# Nanobody design against a Nocardiaceae DUF732 domain-containing protein

Target, a DUF732 domain-containing protein from Nocardiaceae (possibly a single domain): MTTVPPPAPLPPAPPAAGGIDSRSPDRIVADSGERGQRYLAALRVAGIPPTGMDAAEVLYAQGTCEALARGDARSSVLAEFDSVGTAYAQFLPMPADRIAEIYVSTAERTYC

Starting nanobody, numbered sequentially along the chain: EVQLVESGGGLVQAGGSLRLSCVASGIDYRLPYMAWYRQPPGNERDWVATIALRVTNYADSVKGRFTVSRDNAKNTLYLQMNSLEPEDTATYYCWDGFFQIWGQGTLVTVSS

All structures and binding effects here were computed, and experiments might show something different.

## CDR2 and CDR3 against the target helices

The first mutant changed the binder's leucine 53 to tyrosine and phenylalanine 98 to leucine, and the modelled interaction stayed about as strong. In CDR2, Leu53 had rested against target Tyr60, Phe81 and Val84. Tyrosine gave up Val84 but reached Gly63 and hydrogen-bonded to Glu80. In CDR3, Phe98 had spanned target Met53, Ala87, Tyr88 and Phe91, of which leucine kept only Ala87 and Phe91. The pose shifted, bringing binder Pro32 against target Tyr88. Gains and losses may have cancelled, and the starting design remained the incumbent.

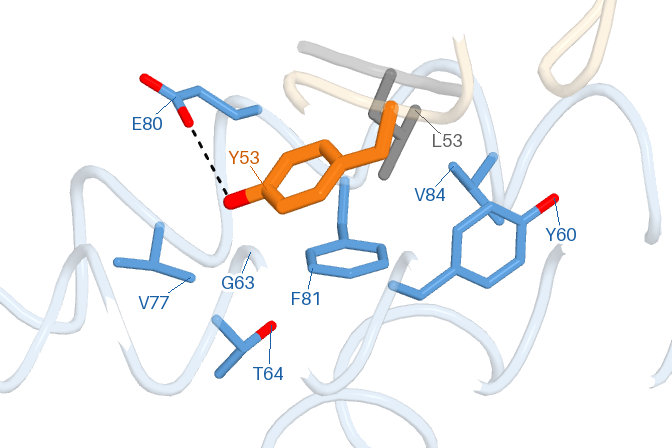
Binder leucine 53 to tyrosine near target Tyr60, Glu80, Phe81 and Val84, with the old side chain gray, the new one orange and target residues blue. Here and below, any dashes link polar atoms that lie close in one sampled model; the text goes by what most predictions agree on, which may be fewer bonds.

Changing leucine 53 to lysine and glycine 97 to valine gave a far poorer predicted binder, which could not be placed reliably on the target. Lysine put a charge where leucine had met nonpolar surface, while valine added bulk at a CDR3 position that had just grazed target Met53. Either could have been responsible.

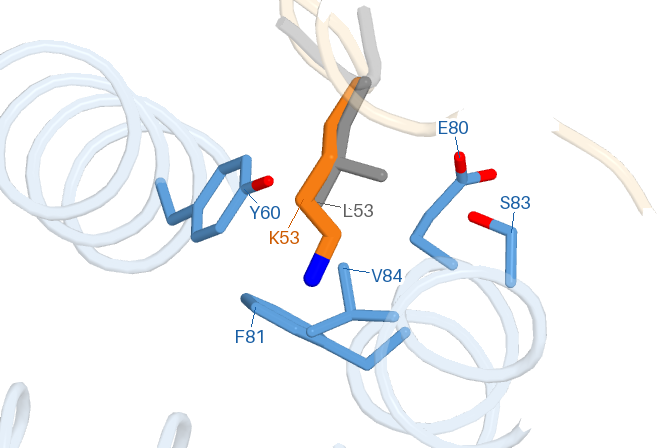
Leucine 53 to lysine, laid onto the earlier pose beside target Tyr60, Phe81 and Val84.

With tyrosine 58 changed to isoleucine and phenylalanine 98 to glycine, the modelled interaction got weaker. Tyr58 in CDR2 had only brushed target Asp21 and Arg23, and isoleucine made no lasting contact. Gly98 retained just a faint touch on target Met53, and the pose moved. Losing the ring's broad hydrophobic contact seemed the likelier cause.

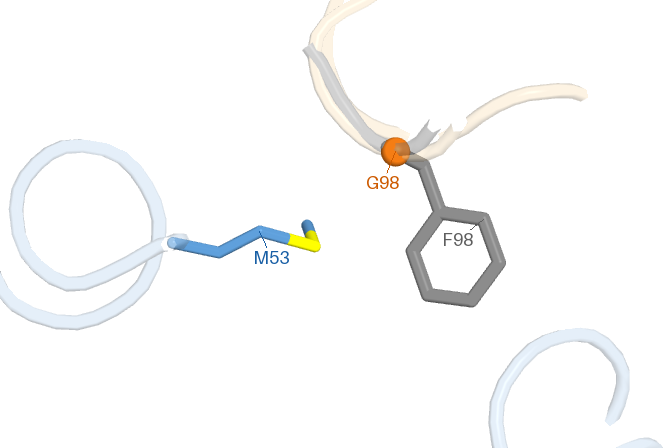
Phenylalanine 98 to glycine near target Met53, with the old binder laid onto the new pose.

Leucine 53 to valine, paired with tyrosine 58 to arginine, was predicted to destabilize the complex severely, and no dependable binding mode emerged. Valine may have been too short to fill leucine's place against target Tyr60, Phe81 and Val84, and arginine introduced a like charge near target Arg23.

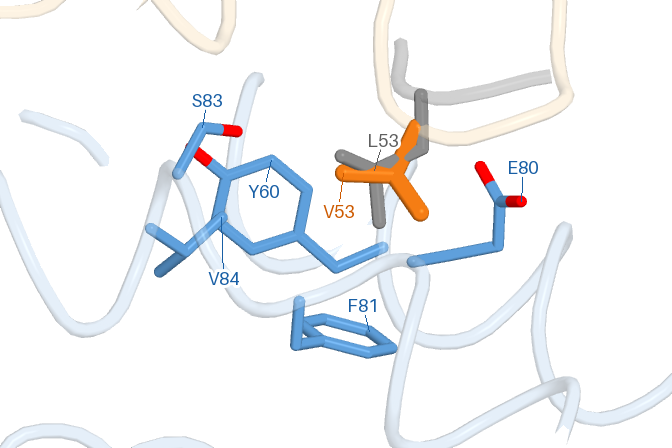
Leucine 53 to valine, with target Tyr60, Phe81 and Val84.

## The CDR2 side facing target Glu80 and Leu59

The mutant with arginine 54 to glycine and asparagine 57 to aspartate was a much poorer predicted binder, and its position on the target was uncertain. Glycine removed Arg54's salt bridge to target Glu80. Asn57 had lain loosely by target Arg23, Ile28 and Leu59, where the two hydrophobic side chains would be poor company for a carboxylate.

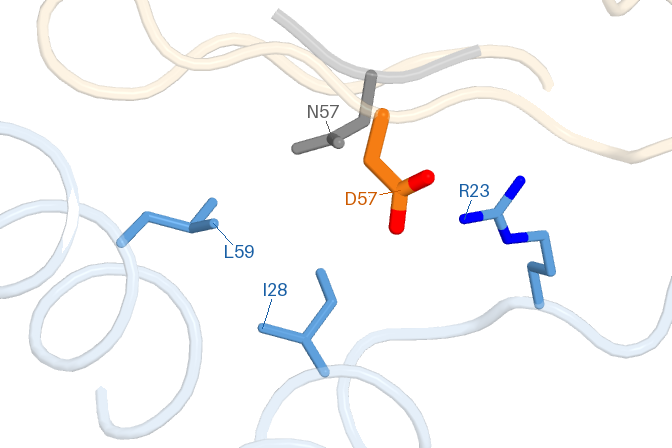
Asparagine 57 to aspartate, with target Arg23, Ile28 and Leu59.

When aspartate 28 was changed to isoleucine and asparagine 57 to leucine, the modelled interaction got stronger. Binder position 28, in CDR1, had no steady contact before or after, whereas Leu57 settled against target Ile28 and Leu59, which asparagine had hardly reached. That hydrophobic match was a plausible source of the gain, although the changes were not tested apart. As the pose adjusted, framework Trp47 met target Asp21, and binder Phe99 left target Phe91. This mutant became the incumbent.

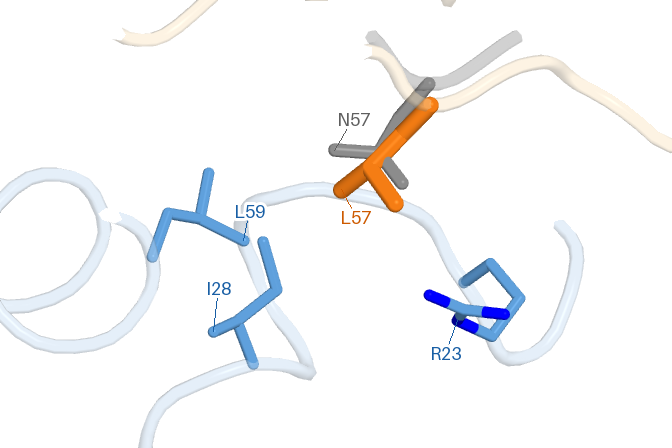
Asparagine 57 to leucine, with target Arg23, Ile28 and Leu59.

Tyrosine 33 to methionine, together with arginine 54 to tyrosine, was predicted to destabilize the complex greatly, leaving no trustworthy pose. In the incumbent, Tyr33 of CDR1 lay on target Ala56, and Arg54 formed salt bridges with target Asp72 and Glu80 despite the nearby positive charge of Arg70. A neutral tyrosine could not replace those ion pairs, and methionine removed the ring at 33.

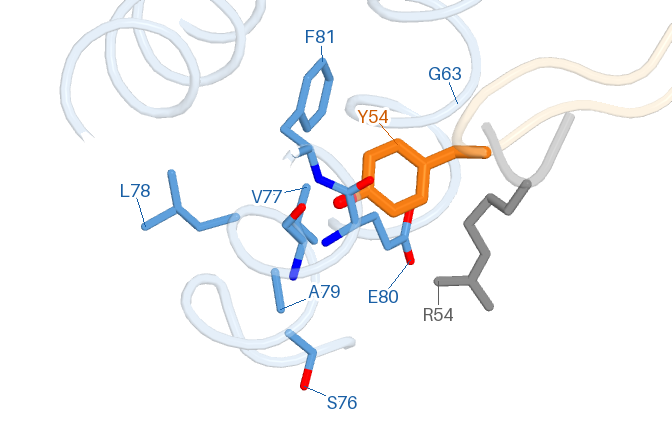
Arginine 54 to tyrosine, laid onto the earlier pose near target Val77, Glu80 and Phe81.

Changing arginine 54 to histidine and leucine 57 to tyrosine made the modelled interaction far weaker, with no well-defined docking. Histidine, shorter and mostly uncharged, was an unlikely partner for target Asp72 and Glu80. Tyrosine may also have been too large for leucine's spot against target Ile28 and Leu59.

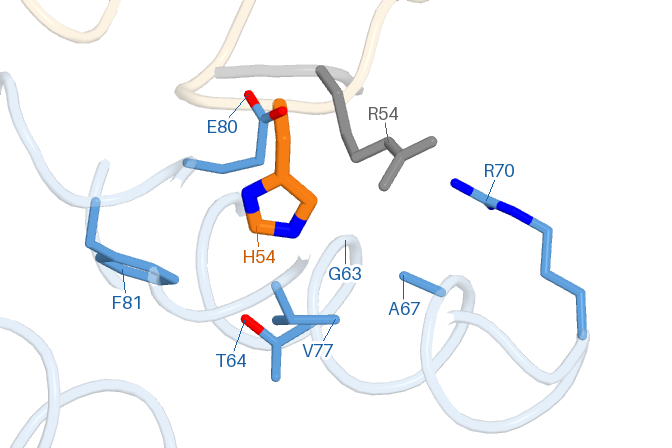
Arginine 54 to histidine, with target Arg70, Val77 and Glu80.

## Nonpolar contacts across the three loops

Tyrosine 33 to tryptophan with phenylalanine 99 to methionine yielded a poorer predicted binder. The larger ring at 33 kept target Ala56 and added Met53, while Met99 in CDR3 lost phenylalanine's glancing contact with target Pro9. Farther away, binder Asp60 lost its backbone hydrogen bond to target Asp21, though two like-charge encounters also disappeared. These mixed effects did not clearly explain the result.

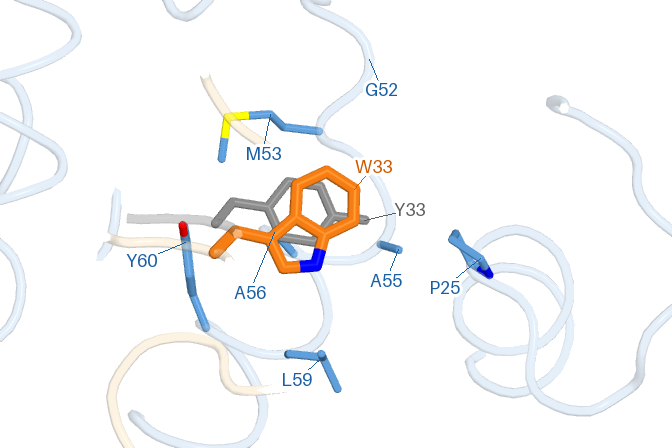
Tyrosine 33 to tryptophan, with target Met53, Ala56 and Tyr60.

The modelled interaction weakened sharply on changing leucine 53 to isoleucine and phenylalanine 98 to leucine. Ile53 kept target Tyr60 and Phe81 but traded Val84 for Glu80, and Leu98 held only target Ala87 and Tyr88. Framework Trp47 came away from target Asp21, Ser24 and Pro25. New contacts, including a salt bridge from binder Arg30 to target Glu80, did not compensate. Leu98 had been tolerated alongside Tyr53, which cast suspicion on isoleucine's branched shape, although that earlier mutant had a different background.

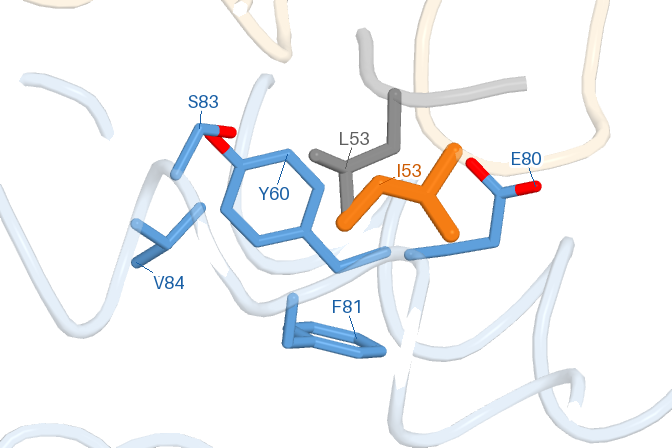
Leucine 53 to isoleucine, with target Tyr60, Glu80, Phe81 and Val84.

Alanine 52 to serine and alanine 59 to isoleucine, both in CDR2, were together predicted to destabilize the complex badly, and the nanobody found no convincing placement. Ala52 had sat against target Leu59 and Tyr60, where a hydroxyl might have lacked a partner. Binder Ala59 had only skimmed target Asp21, so its contacts said little about isoleucine's effect.

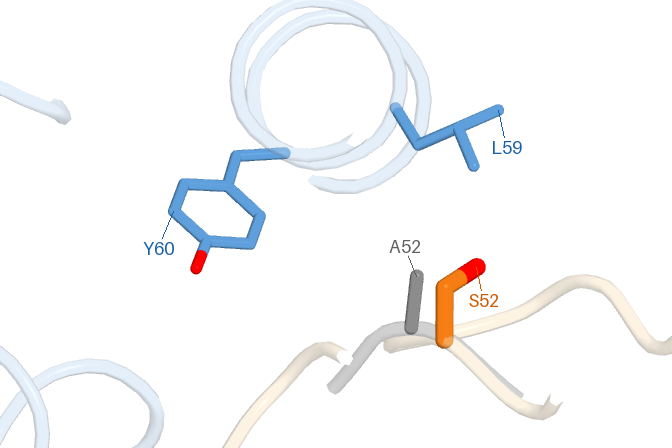
Alanine 52 to serine, with target Leu59 and Tyr60.

The single change of leucine 57 to methionine produced a far poorer predicted binder. Methionine met the same target residues as leucine, Ile28 and Leu59, so the contacts did not account for the drop. Its longer, more flexible chain may have fitted less well.

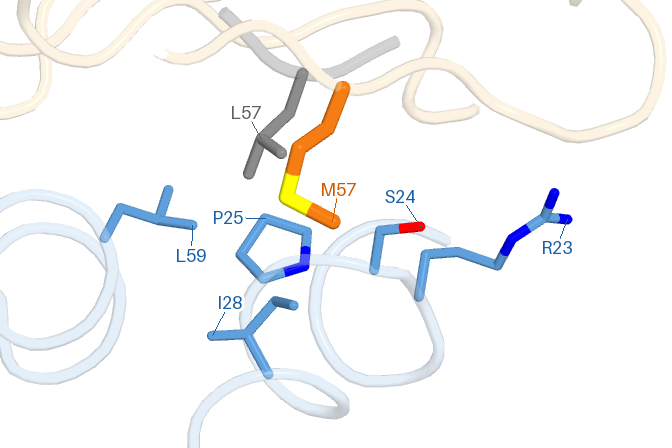
Leucine 57 to methionine, with target Pro25, Ile28 and Leu59.

With tyrosine 58 changed to glycine and glycine 97 to serine, the modelled interaction became much weaker and the pose could not be established. The original residues had made only marginal contact, with target Asp21 and Met53 respectively. The cause may therefore have lain in loop shape, since moving glycines alters which conformations a backbone can adopt.

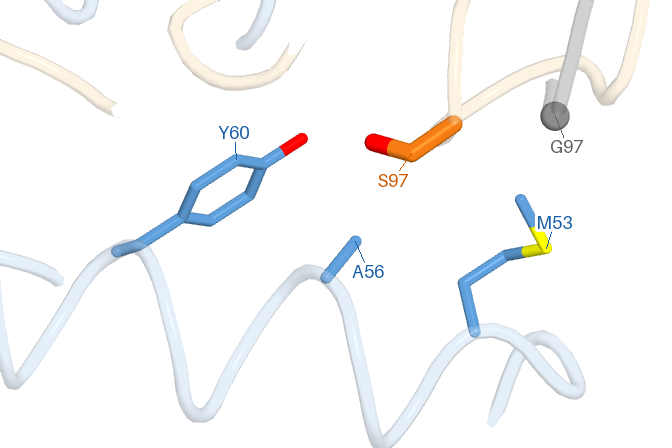
Glycine 97 to serine, with target Met53, Ala56 and Tyr60.

A far poorer predicted binder came from leucine 57 to serine plus phenylalanine 98 to isoleucine, with no reliable arrangement of the complex. Two hydrophobic contacts were probably compromised at once. Serine offered little to target Ile28 and Leu59, and isoleucine lacked the ring that had spanned target Met53, Ala87, Tyr88 and Phe91.

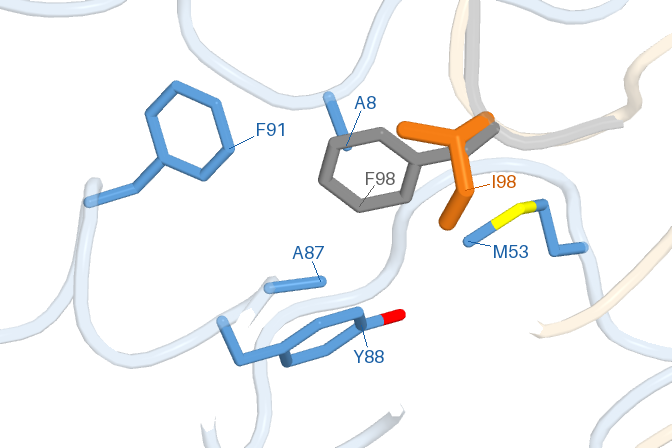
Phenylalanine 98 to isoleucine, laid onto the earlier pose beside target Met53, Ala87, Tyr88 and Phe91.

Phenylalanine 99 to tyrosine left the modelled interaction essentially unchanged. Phe99 had only grazed target Pro9, and tyrosine made no persistent contact, consistent with a peripheral position that had room for a hydroxyl. The incumbent was kept.

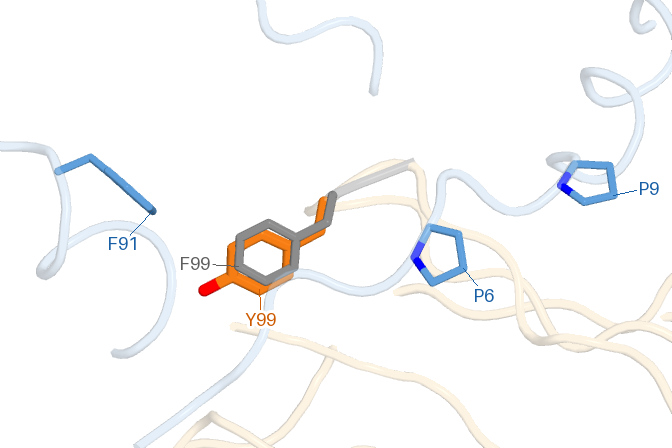
Phenylalanine 99 to tyrosine, with target Pro6, Pro9 and Phe91.

## CDR1, CDR2 and the surrounding surface

Changing tyrosine 29 to asparagine and arginine 54 to lysine was predicted to destabilize the complex. Tyr29 in CDR1 had covered target Thr86 and Ala87, and asparagine held neither. Lysine preserved the salt bridge to target Glu80 but not the one to Asp72. The pose shifted, with binder Pro32 reaching target Ser83. Unlike the uncharged replacements at 54, lysine came with a defined pose, hinting that the positive charge mattered.

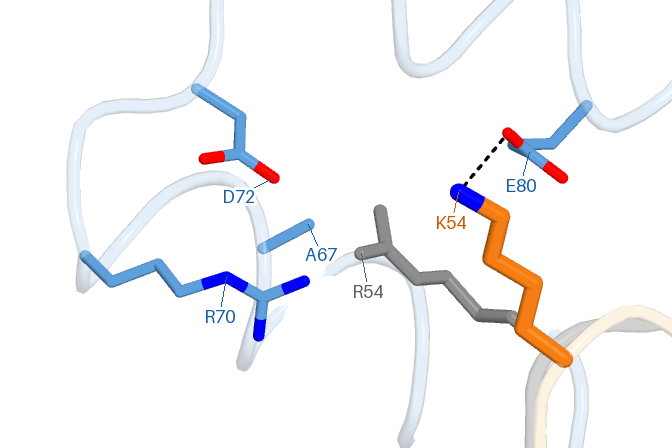
Arginine 54 to lysine, with target Arg70, Asp72 and Glu80.

The mutant carrying only leucine 57 to valine was a better predicted binder. Valine kept both target Ile28 and Leu59, and binder Pro32 gained contact with target Ser83. Methionine had touched the same pair, so shape probably made the difference: a compact, β-branched side chain may have let the nanobody seat more comfortably. This mutant took over as the incumbent.

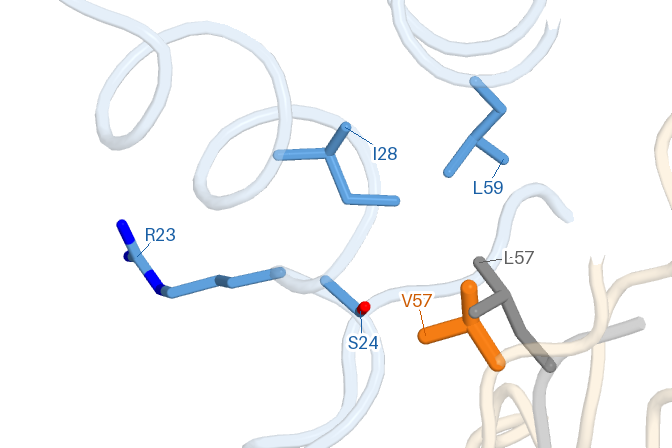
Leucine 57 to valine, with target Arg23, Ile28 and Leu59.

Proline 32 to isoleucine, combined with alanine 59 to valine, was predicted to stabilize the complex. In CDR1, Ile32 kept proline's contacts with target Ser83 and Val84, added Met53 and made a backbone hydrogen bond to Tyr60. Replacing proline frees a backbone NH, which may have allowed that bond. Binder Val59 lost alanine's faint contact with target Asp21. The pose shifted, bringing binder Ile28 onto target Gln90 and binder Arg30 onto target Thr86. The contacts pointed to position 32 without isolating it, and both changes passed into the new incumbent.

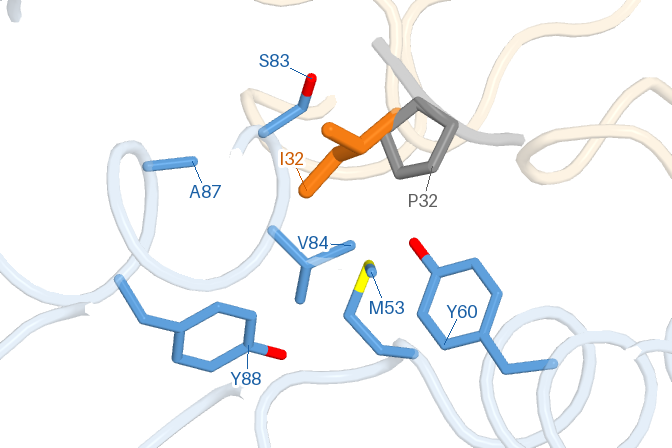
Proline 32 to isoleucine, with target Met53, Tyr60, Ser83 and Val84.

Changing alanine 52 to aspartate and phenylalanine 98 to aspartate made the modelled interaction drastically weaker, and no credible pose remained. Ala52 had nestled against target Ala56, Leu59 and Tyr60, and Phe98 against target Met53, Ala87, Tyr88 and Phe91. Burying a carboxylate at either site would probably have cost water contacts with no opposite charge in return.

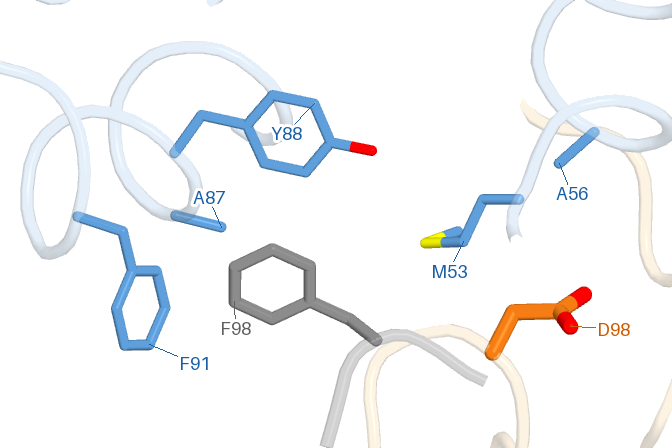
Phenylalanine 98 to aspartate, with target Met53, Ala87, Tyr88 and Phe91.

## The whole interface

The best design overall carried aspartate 28 to isoleucine, proline 32 to isoleucine, asparagine 57 to valine (by way of leucine) and alanine 59 to valine. It was a far better predicted binder than the start, with a confidently modelled interface.

Final sequence: EVQLVESGGGLVQAGGSLRLSCVASGIIYRLIYMAWYRQPPGNERDWVATIALRVTVYVDSVKGRFTVSRDNAKNTLYLQMNSLEPEDTATYYCWDGFFQIWGQGTLVTVSS

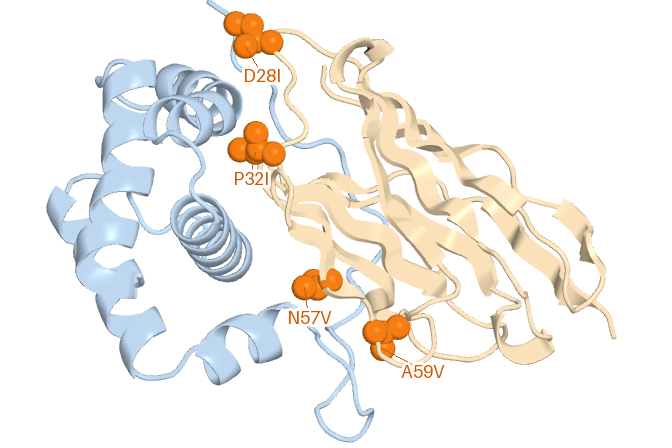
The final complex, with the target pale blue, the binder pale orange and side chains that differ from the start as orange spheres.

## What the target wants from a binder

The predictions favored close-fitting hydrophobic side chains on the target's helices. In CDR3, this meant Phe98 across target Met53, Ala87, Tyr88 and Phe91, with Phe99 more peripheral. In CDR2, it meant a small Ala52 against target Ala56, Leu59 and Tyr60, Leu53 against target Tyr60, Phe81 and Val84, and compact valines at 55 and 57 on target Leu59. Tyr53 and Leu98 were tolerated as a pair. The main charged contact ran from binder Arg54 to target Glu80.

In CDR1, the favored design placed Ile32 against target Met53, Ser83 and Val84 and Tyr33 against target Met53 and Ala56. Backbone hydrogen bonds linked binder Ile32 to target Tyr60 and binder Ile28 to target Gln90.

The predictions disfavored mutants with polar or charged residues at binder position 52, lysine or β-branched residues at 53, no positive charge at 54, a side chain at 97, or glycine, isoleucine or aspartate at 98. Those changes all came in pairs, so individual blame remained uncertain. The cleanest evidence was at 57, where valine was favored over leucine and methionine was strongly disfavored, suggesting that this target needs the right shape as well as hydrophobicity.